# Editing a minibinder against a CopG family protein

The target is a ribbon-helix-helix protein of the CopG family, from Methanosarcinales.

Target sequence: MTYNAISLRIAPGVVKEIDALAKEEHVERSNLLRELLNIGLRETKIEHAVEQYKQSKITIGRMVEMTGMSRHEVFRELQKRGVSVHYSKNRLIKEISDL

Starting binder: MSEELKELIRLIDIVVEKRKKGKKKKADKLVEKLKNYAYSLFVSKLDDELLKEFIEEFTSTLNEVVRNFESVDELEEILDAYEQ

Modelled complex:
């Protein structure tokens, strides 16, 4: 496995909060930062996937792939955001009739 | 069981039969749509644990129905159980 190094500048007050939390949770700063990045990336992925789904650009299955979330978690996120998970019964009937 | 769920079962049965008769690729796409439609009917009714269990049980059973050309009776039982 190959890792990449990146660098960024973080406000000193934020660094203090990160260090305090790392101490409280008995973890290394780098491990906490990786966890925080993973949490933020997950949230960003679901936000982007939901927006694309609302625009009819992707399917539920693609959302699962994009986010790494379970299918029930994807359905729950759509529900929480007020996004209809509805495929018209009449449209399904028509597609099945054309099969 | 509600009329909506009875209609869902009828649609599944039709798609499975057409898949058996050679429309595999198109039928498989419709099976996926029918799965998501079923899940959407229960998302507001079930808590997270029950929704996860429903999705796992319904998905597993439907896959067996499609793979082995089985009857939809067990799927109907699942829908009825989780509707209650």

All structures and binding outcomes here are predictions from modeled interfaces, and none has been measured.

## 1. What does a negative charge do at position 43?

V43E is a poorer predicted binder than the start. Val43, in the binder's second helix, rests against the target's Phe75, Arg76 and Gln79, and its backbone hydrogen-bonds to Arg76. Glutamate could pair with that arginine, but this variant has no reliable placement on the target, so the cause is unclear. The start remains the working design.

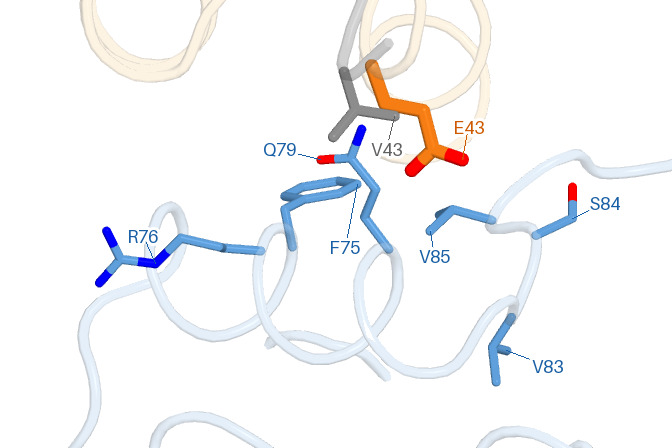
V43E beside target Phe75, Arg76 and Gln79, with the old side chain gray, the new one orange and target residues blue. These views use one predicted model apiece and draw its polar contacts as dashes; the discussion ignores those that don't recur across predictions.

## 2. What if bulk shifts along the second helix and an aspartate changes?

L34I+Y37V+V43Y+D48M gives a predicted loss. Binder Leu34 and Tyr37 originally meet the target's Ile96 and Leu92, while Asp48 forms a salt bridge with target Arg76. Methionine cannot make that bridge, and valine has less reach than tyrosine. Either could matter, but the new arrangement is too uncertain to say.

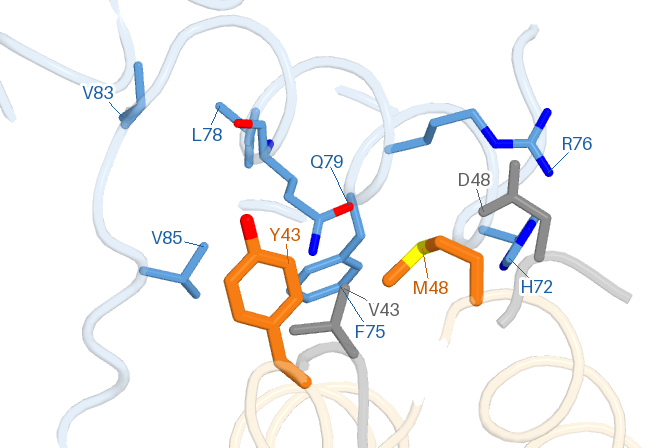
V43Y and D48M near target His72, Phe75, Arg76 and Gln79.

## 3. How does proline fare at position 36?

N36P makes a poorer predicted binder. Asn36 lies against target Ile60 and Phe75 and hydrogen-bonds to Arg71. Proline lacks both that side-chain amide and the backbone NH a helix relies on. No dependable complex emerges, plausibly because the second helix is distorted.

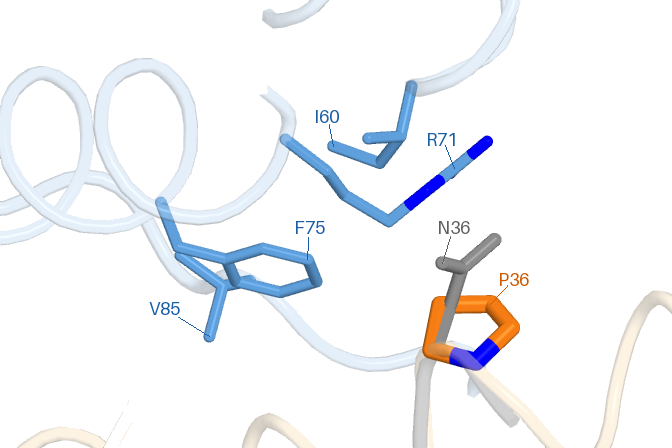
N36P among target Ile60, Arg71, Phe75 and Val85.

## 4. What comes of methionines and larger rings?

The prediction for K23M+K33M+L34W+S44Y is a loss, with no settled binding position. Binder Lys23 touches target Leu99, and Ser44 grazes Gln79. Lys33 lies along target Tyr87 and Leu92 while pairing with Glu95. Methionine gives up that charge pair, and tryptophan at 34 may crowd target Ile96, though neither edit is tested alone.

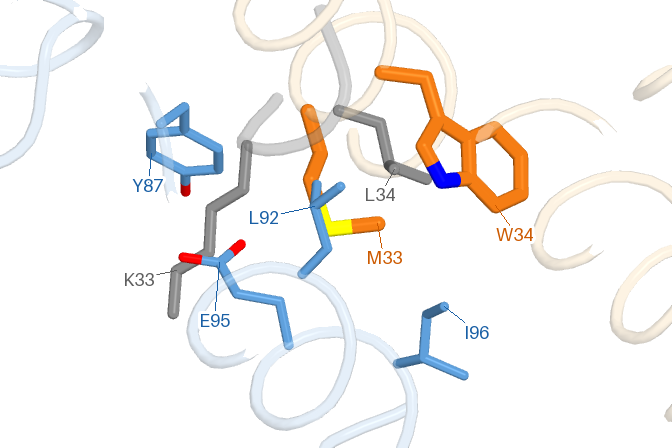
K33M and L34W facing target Tyr87, Leu92, Glu95 and Ile96.

## 5. What happens when three leucines and a glutamate change?

E7S+L30G+L34M+L51M is a poorer predicted binder, and its placement is unresolved. Binder Leu30 normally covers target Glu95, Ile96 and Leu99. Glycine removes that surface and tends to loosen helices, making it a reasonable suspect. The methionines may also contribute by altering the fit to target Ile96 and His72.

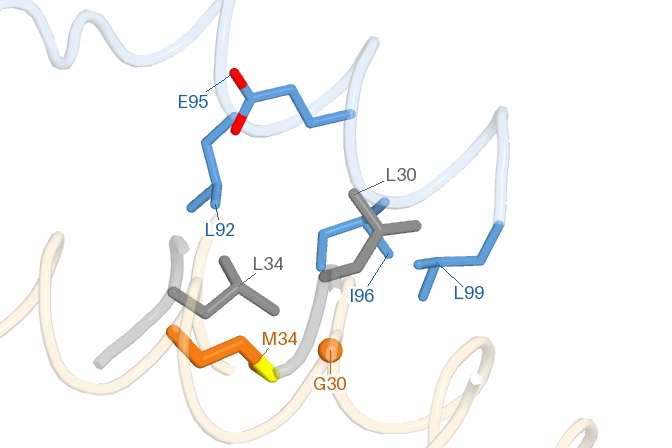
L30G and L34M near target Leu92, Glu95, Ile96 and Leu99.

## 6. Does a longer side chain at position 27 matter?

A27L leaves predicted binding about level. Ala27 only brushes the target's last residue, Leu99, whereas leucine settles against it. Binder Lys23 also gains a hydrogen bond to that residue's backbone, and Tyr37 reaches target Lys89. Extra contact at a possibly mobile chain end may be worth little. The edit is not kept.

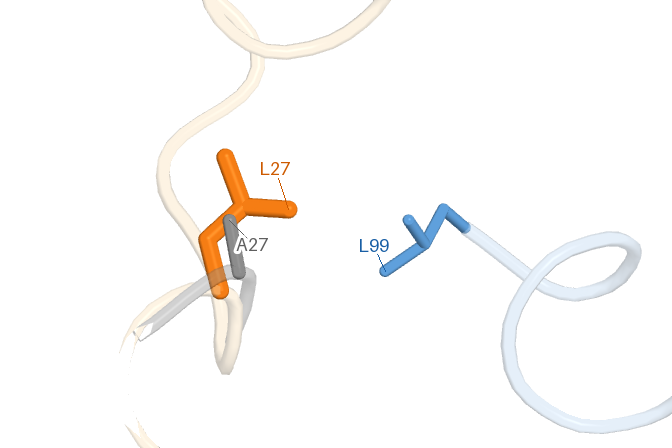
A27L next to target Leu99.

## 7. What about a pair of tyrosines and two smaller residues?

With K18Y+S40Y+S44G+D48S, the result is a predicted loss. Binder Lys18 hydrogen-bonds to the backbone of target Leu99, and the small Ser40 sits against target Val85, where a ring may not fit. Serine at 48 also forfeits the salt bridge to target Arg76. With no trustworthy complex to inspect, these remain possibilities.

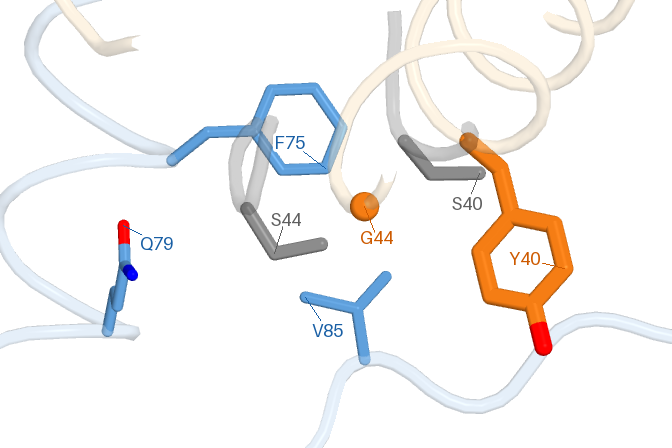
S40Y and S44G near target Phe75, Gln79 and Val85.

## 8. Can leucine stand in for Asn36 amid other edits?

K18I+N36L+L51V+K52R is a far poorer predicted binder and finds no convincing position. The side chains at 18 and 36 can no longer hydrogen-bond to target Leu99 and Arg71. Binder Leu51 and Lys52, which both meet target His72, change shape too. The large loss cannot be assigned to any one of them.

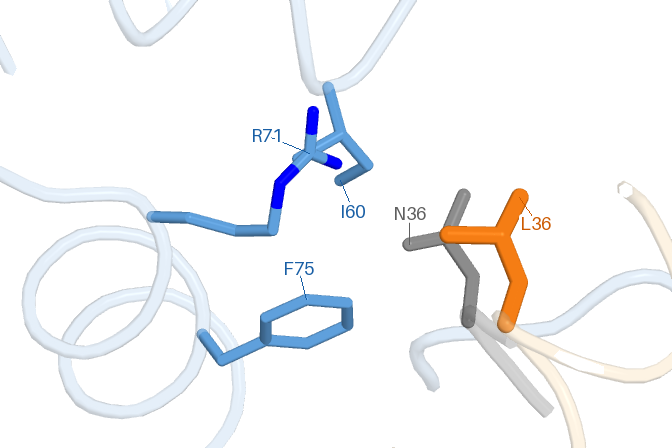
N36L beside target Ile60, Arg71 and Phe75.

## 9. How does leucine compare with glutamate at position 7?

E7L is a better predicted binder. Glu7, in the first helix, only skims target Lys89 and Ile93, while leucine lies against Lys89. A lysine has a long hydrocarbon stem beneath its charge, which probably gives leucine a suitable surface. The E7L variant becomes the working design.

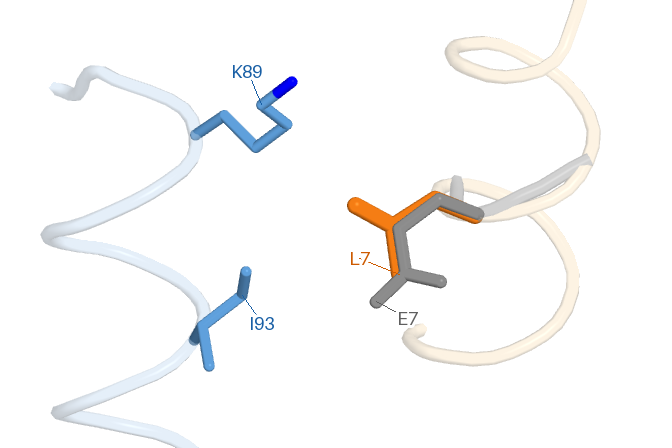
E7L near target Lys89 and Ile93.

## 10. What do two glutamates and two branched side chains do?

L30E+K33E+V43I+L46V brings a large predicted loss, leaving the complex ill-defined. Binder Leu30 and Lys33 both contact target Glu95, so glutamates there would likely repel it while sacrificing hydrophobic cover and a salt bridge. The other edits are chemically milder, but both affect residues whose backbones hydrogen-bond to target Arg76.

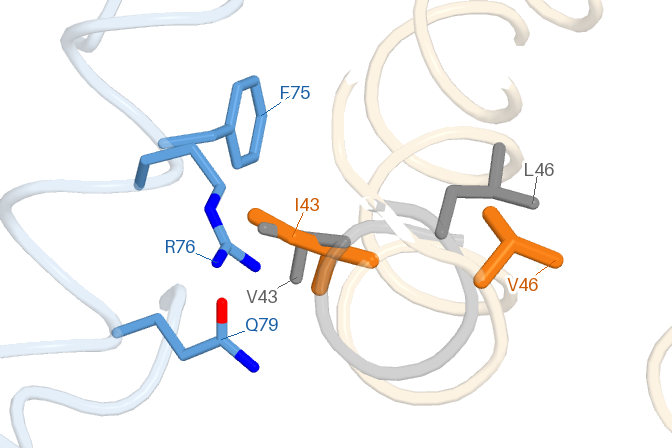
V43I and L46V by target Phe75, Arg76 and Gln79.

## 11. How does isoleucine at 36 fare with edits in all three helices?

L11Y+K26E+N36I+L50K is a poorer predicted binder than the working design. Ile36 keeps target Ile60 and Phe75 and adds Tyr87, but loses the hydrogen bond to Arg71. Tyr11 still meets target Ile93 and Ile96, Glu26 still meets Leu99, and position 50 has no lasting contact.

Elsewhere, binder Lys18 loses a hydrogen bond to the backbone of target Ile96, and Val43 no longer leans on Arg76. These changes may outweigh the new packing, but no single cause stands out.

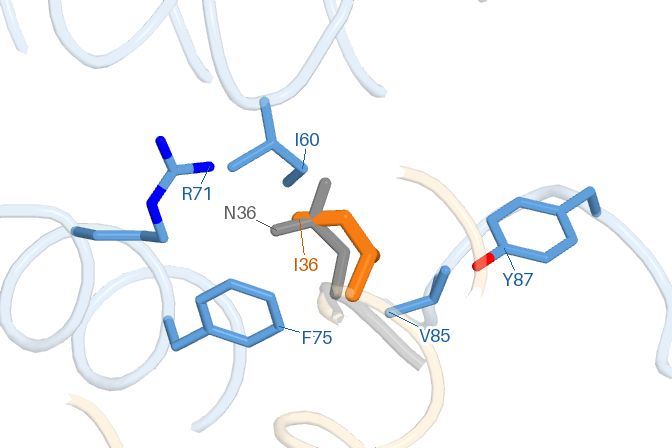
N36I among target Ile60, Arg71, Phe75, Val85 and Tyr87.

## 12. What if Tyr39 and Ser40 change along with positions 18 and 55?

Predicted binding shows a large loss for K18V+Y39K+S40I+I55N, and the variant cannot be placed with confidence. Binder Tyr39 lies against target Arg71 and Phe75, where lysine would remove a ring and put like charges together. Ile40 may crowd target Val85. Shortening Lys18 and making Ile55 polar could also weaken contact with target Leu99 and His72.

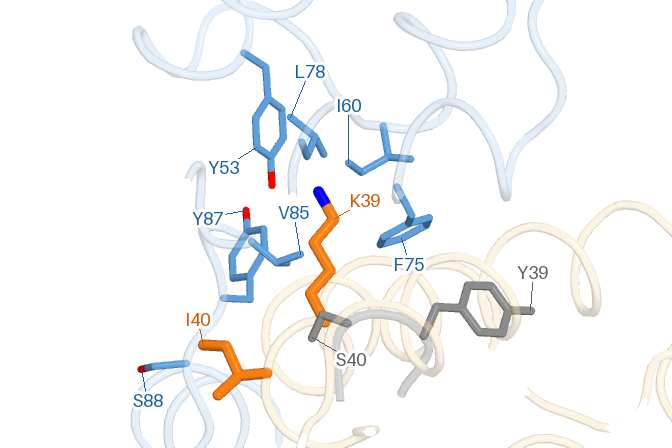
S40I and Y39K, overlaid on the earlier design's pose, near target Ile60, Phe75, Val85 and Tyr87.

## 13. What happens when the middle of the second helix is reworked?

K35I+N36I+Y37H+V43E is a far better predicted binder and becomes the working design, retaining E7L.

Ile36 leaves target Ile60 and Arg71 to nestle among Phe75, Val85 and Tyr87, a good match for a hydrophobic side chain. His37 keeps the old tyrosine's contacts with target Lys89 and Leu92, and now both touches and hydrogen-bonds to Tyr87. Glu43 trades valine's packing for a salt bridge to target Arg76 and a hydrogen bond to Gln79. Ile35 only grazes target Arg71.

The unedited Glu32 now reaches target Thr59 and Ile60, hydrogen-bonding to the latter's backbone. Meanwhile, binder Leu7, Lys18 and Lys23 give up some contact, suggesting a slight repositioning.

V43E alone was a predicted loss, as was the earlier set containing N36I. Their value probably depends on their neighbors, so the credit belongs to the combination.

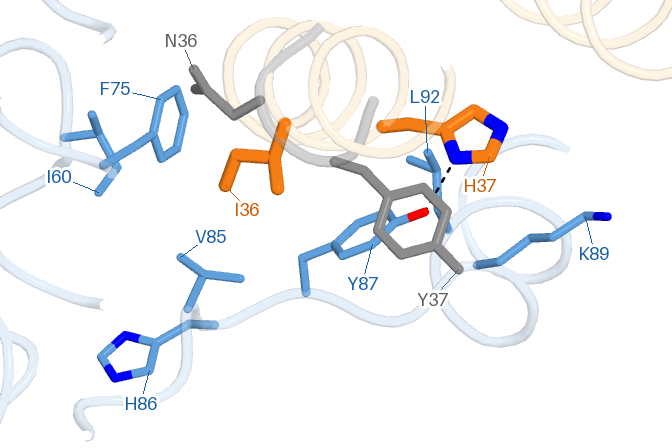
N36I and Y37H among target Phe75, Val85, Tyr87, Lys89 and Leu92.

## 14. Can phenylalanine take over from His37 as other contacts change?

K23L+L30M+H37F+L51N is a much poorer predicted binder. Phe37 touches the same target residues as histidine but cannot hydrogen-bond to Tyr87. Met30 loses target Glu95, Asn51 lets go of His72, and binder Glu32 leaves Thr59 and Ile60. New contacts, including Leu23 with target Leu99, apparently fail to compensate, though each edit's share is unknown.

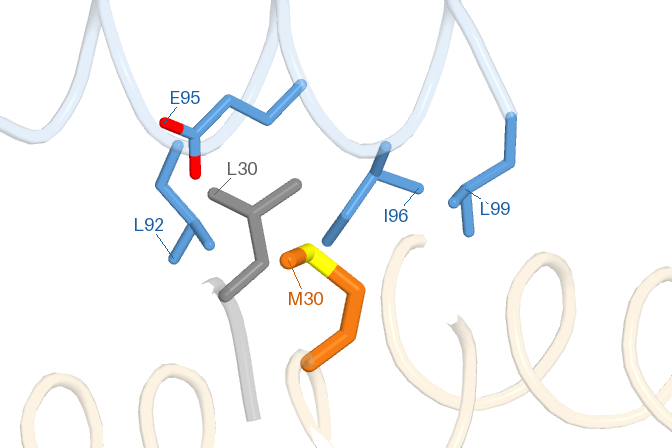
L30M facing target Leu92, Glu95, Ile96 and Leu99.

## 15. What does asparagine do in place of Glu56?

E56N makes little predicted difference. Glu56, in the third helix, hydrogen-bonds to the backbone of target Arg71. The shorter asparagine makes no persistent contact, while binder Ile35 moves closer to Arg71. The bond seems dispensable or readily offset, and the working design keeps Glu56.

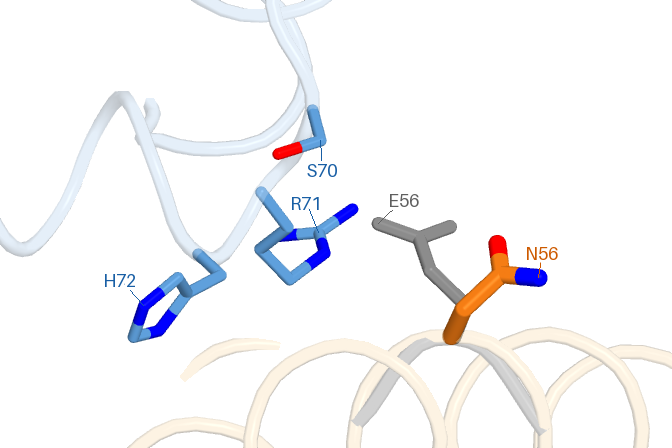
E56N near target Ser70, Arg71 and His72.

## 16. How does a phenyl ring sit at position 11?

L11F is an equally good predicted binder, more or less. Like leucine, phenylalanine covers target Ile93 and Ile96. Binder Leu34 gains contact with target Leu92, while Lys33 loses it and Val15 leaves Ile96. The ring appears to redistribute packing without improving it, so Leu11 stays.

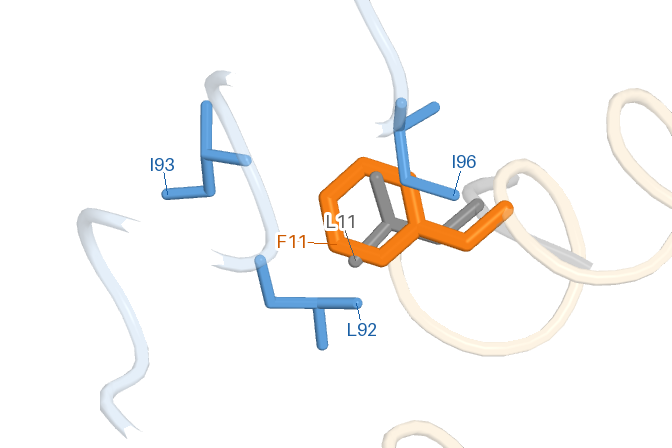
L11F against target Leu92, Ile93 and Ile96.

## 17. What follows from proline at 33 and size changes elsewhere?

K26Y+K33P+Y39S+K52G ends in a large predicted loss. Tyr26 still meets target Leu99, but Pro33 exchanges Leu92 and the Glu95 salt bridge for contact with Tyr87, and may bend the helix. Binder His37 loses its hold on that tyrosine.

Tyr39 had covered target His72 and Phe75 and hydrogen-bonded to His72, whereas serine scarcely reaches Phe75. Gly52 likewise makes only faint contact with His72. The loss is probably spread across several sites.

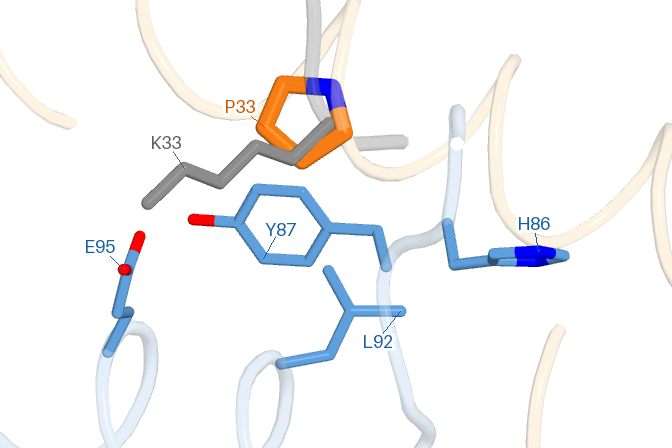
K33P near target His86, Tyr87, Leu92 and Glu95.

## What does this target want from a binder?

The best design comes from step 13. It carries E7L+K35I+N36I+Y37H+V43E and is a far better predicted binder than the start, with a confidently modeled interface.

Final binder: MSEELKLLIRLIDIVVEKRKKGKKKKADKLVEKLIIHAYSLFESKLDDELLKEFIEEFTSTLNEVVRNFESVDELEEILDAYEQ

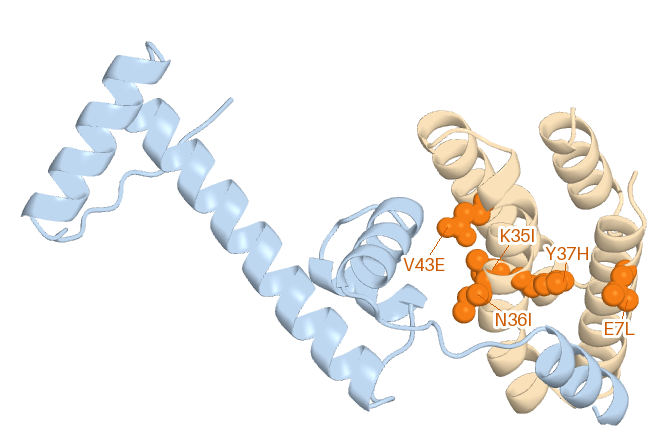
The final complex, with the target pale blue, the binder pale orange and side chains that differ from the start as orange spheres.

The predictions favor hydrophobic cover for the target's Ile93, Ile96 and Leu99, supplied by binder Leu11, Ile14, Val15, Leu30 and Leu34. Extra bulk at 11 or 27 brings no clear benefit. Leu7 helps when introduced, although binder Glu4 is the partner of target Lys89 in the final model.

In the center, the favored combination puts hydrophobic Ile36 against target Phe75, Val85 and Tyr87, with hydrogen-bonding rings at 37 and 39 for target Tyr87 and His72. Binder Leu51 and Lys52 also flank His72, and Glu32 bonds to the backbone of target Ile60 and Gly61.

Charges are best matched, with binder Lys33 opposite target Glu95, and Asp48 and Glu43 opposite target Arg76. Glu43, however, is favored only together with its accompanying edits.

The predictions argue against proline in the second helix. More tentatively, since these edits come in groups, they disfavor acids facing target Glu95, bulk at binder position 40, and removing the large side chains at 30 and 39.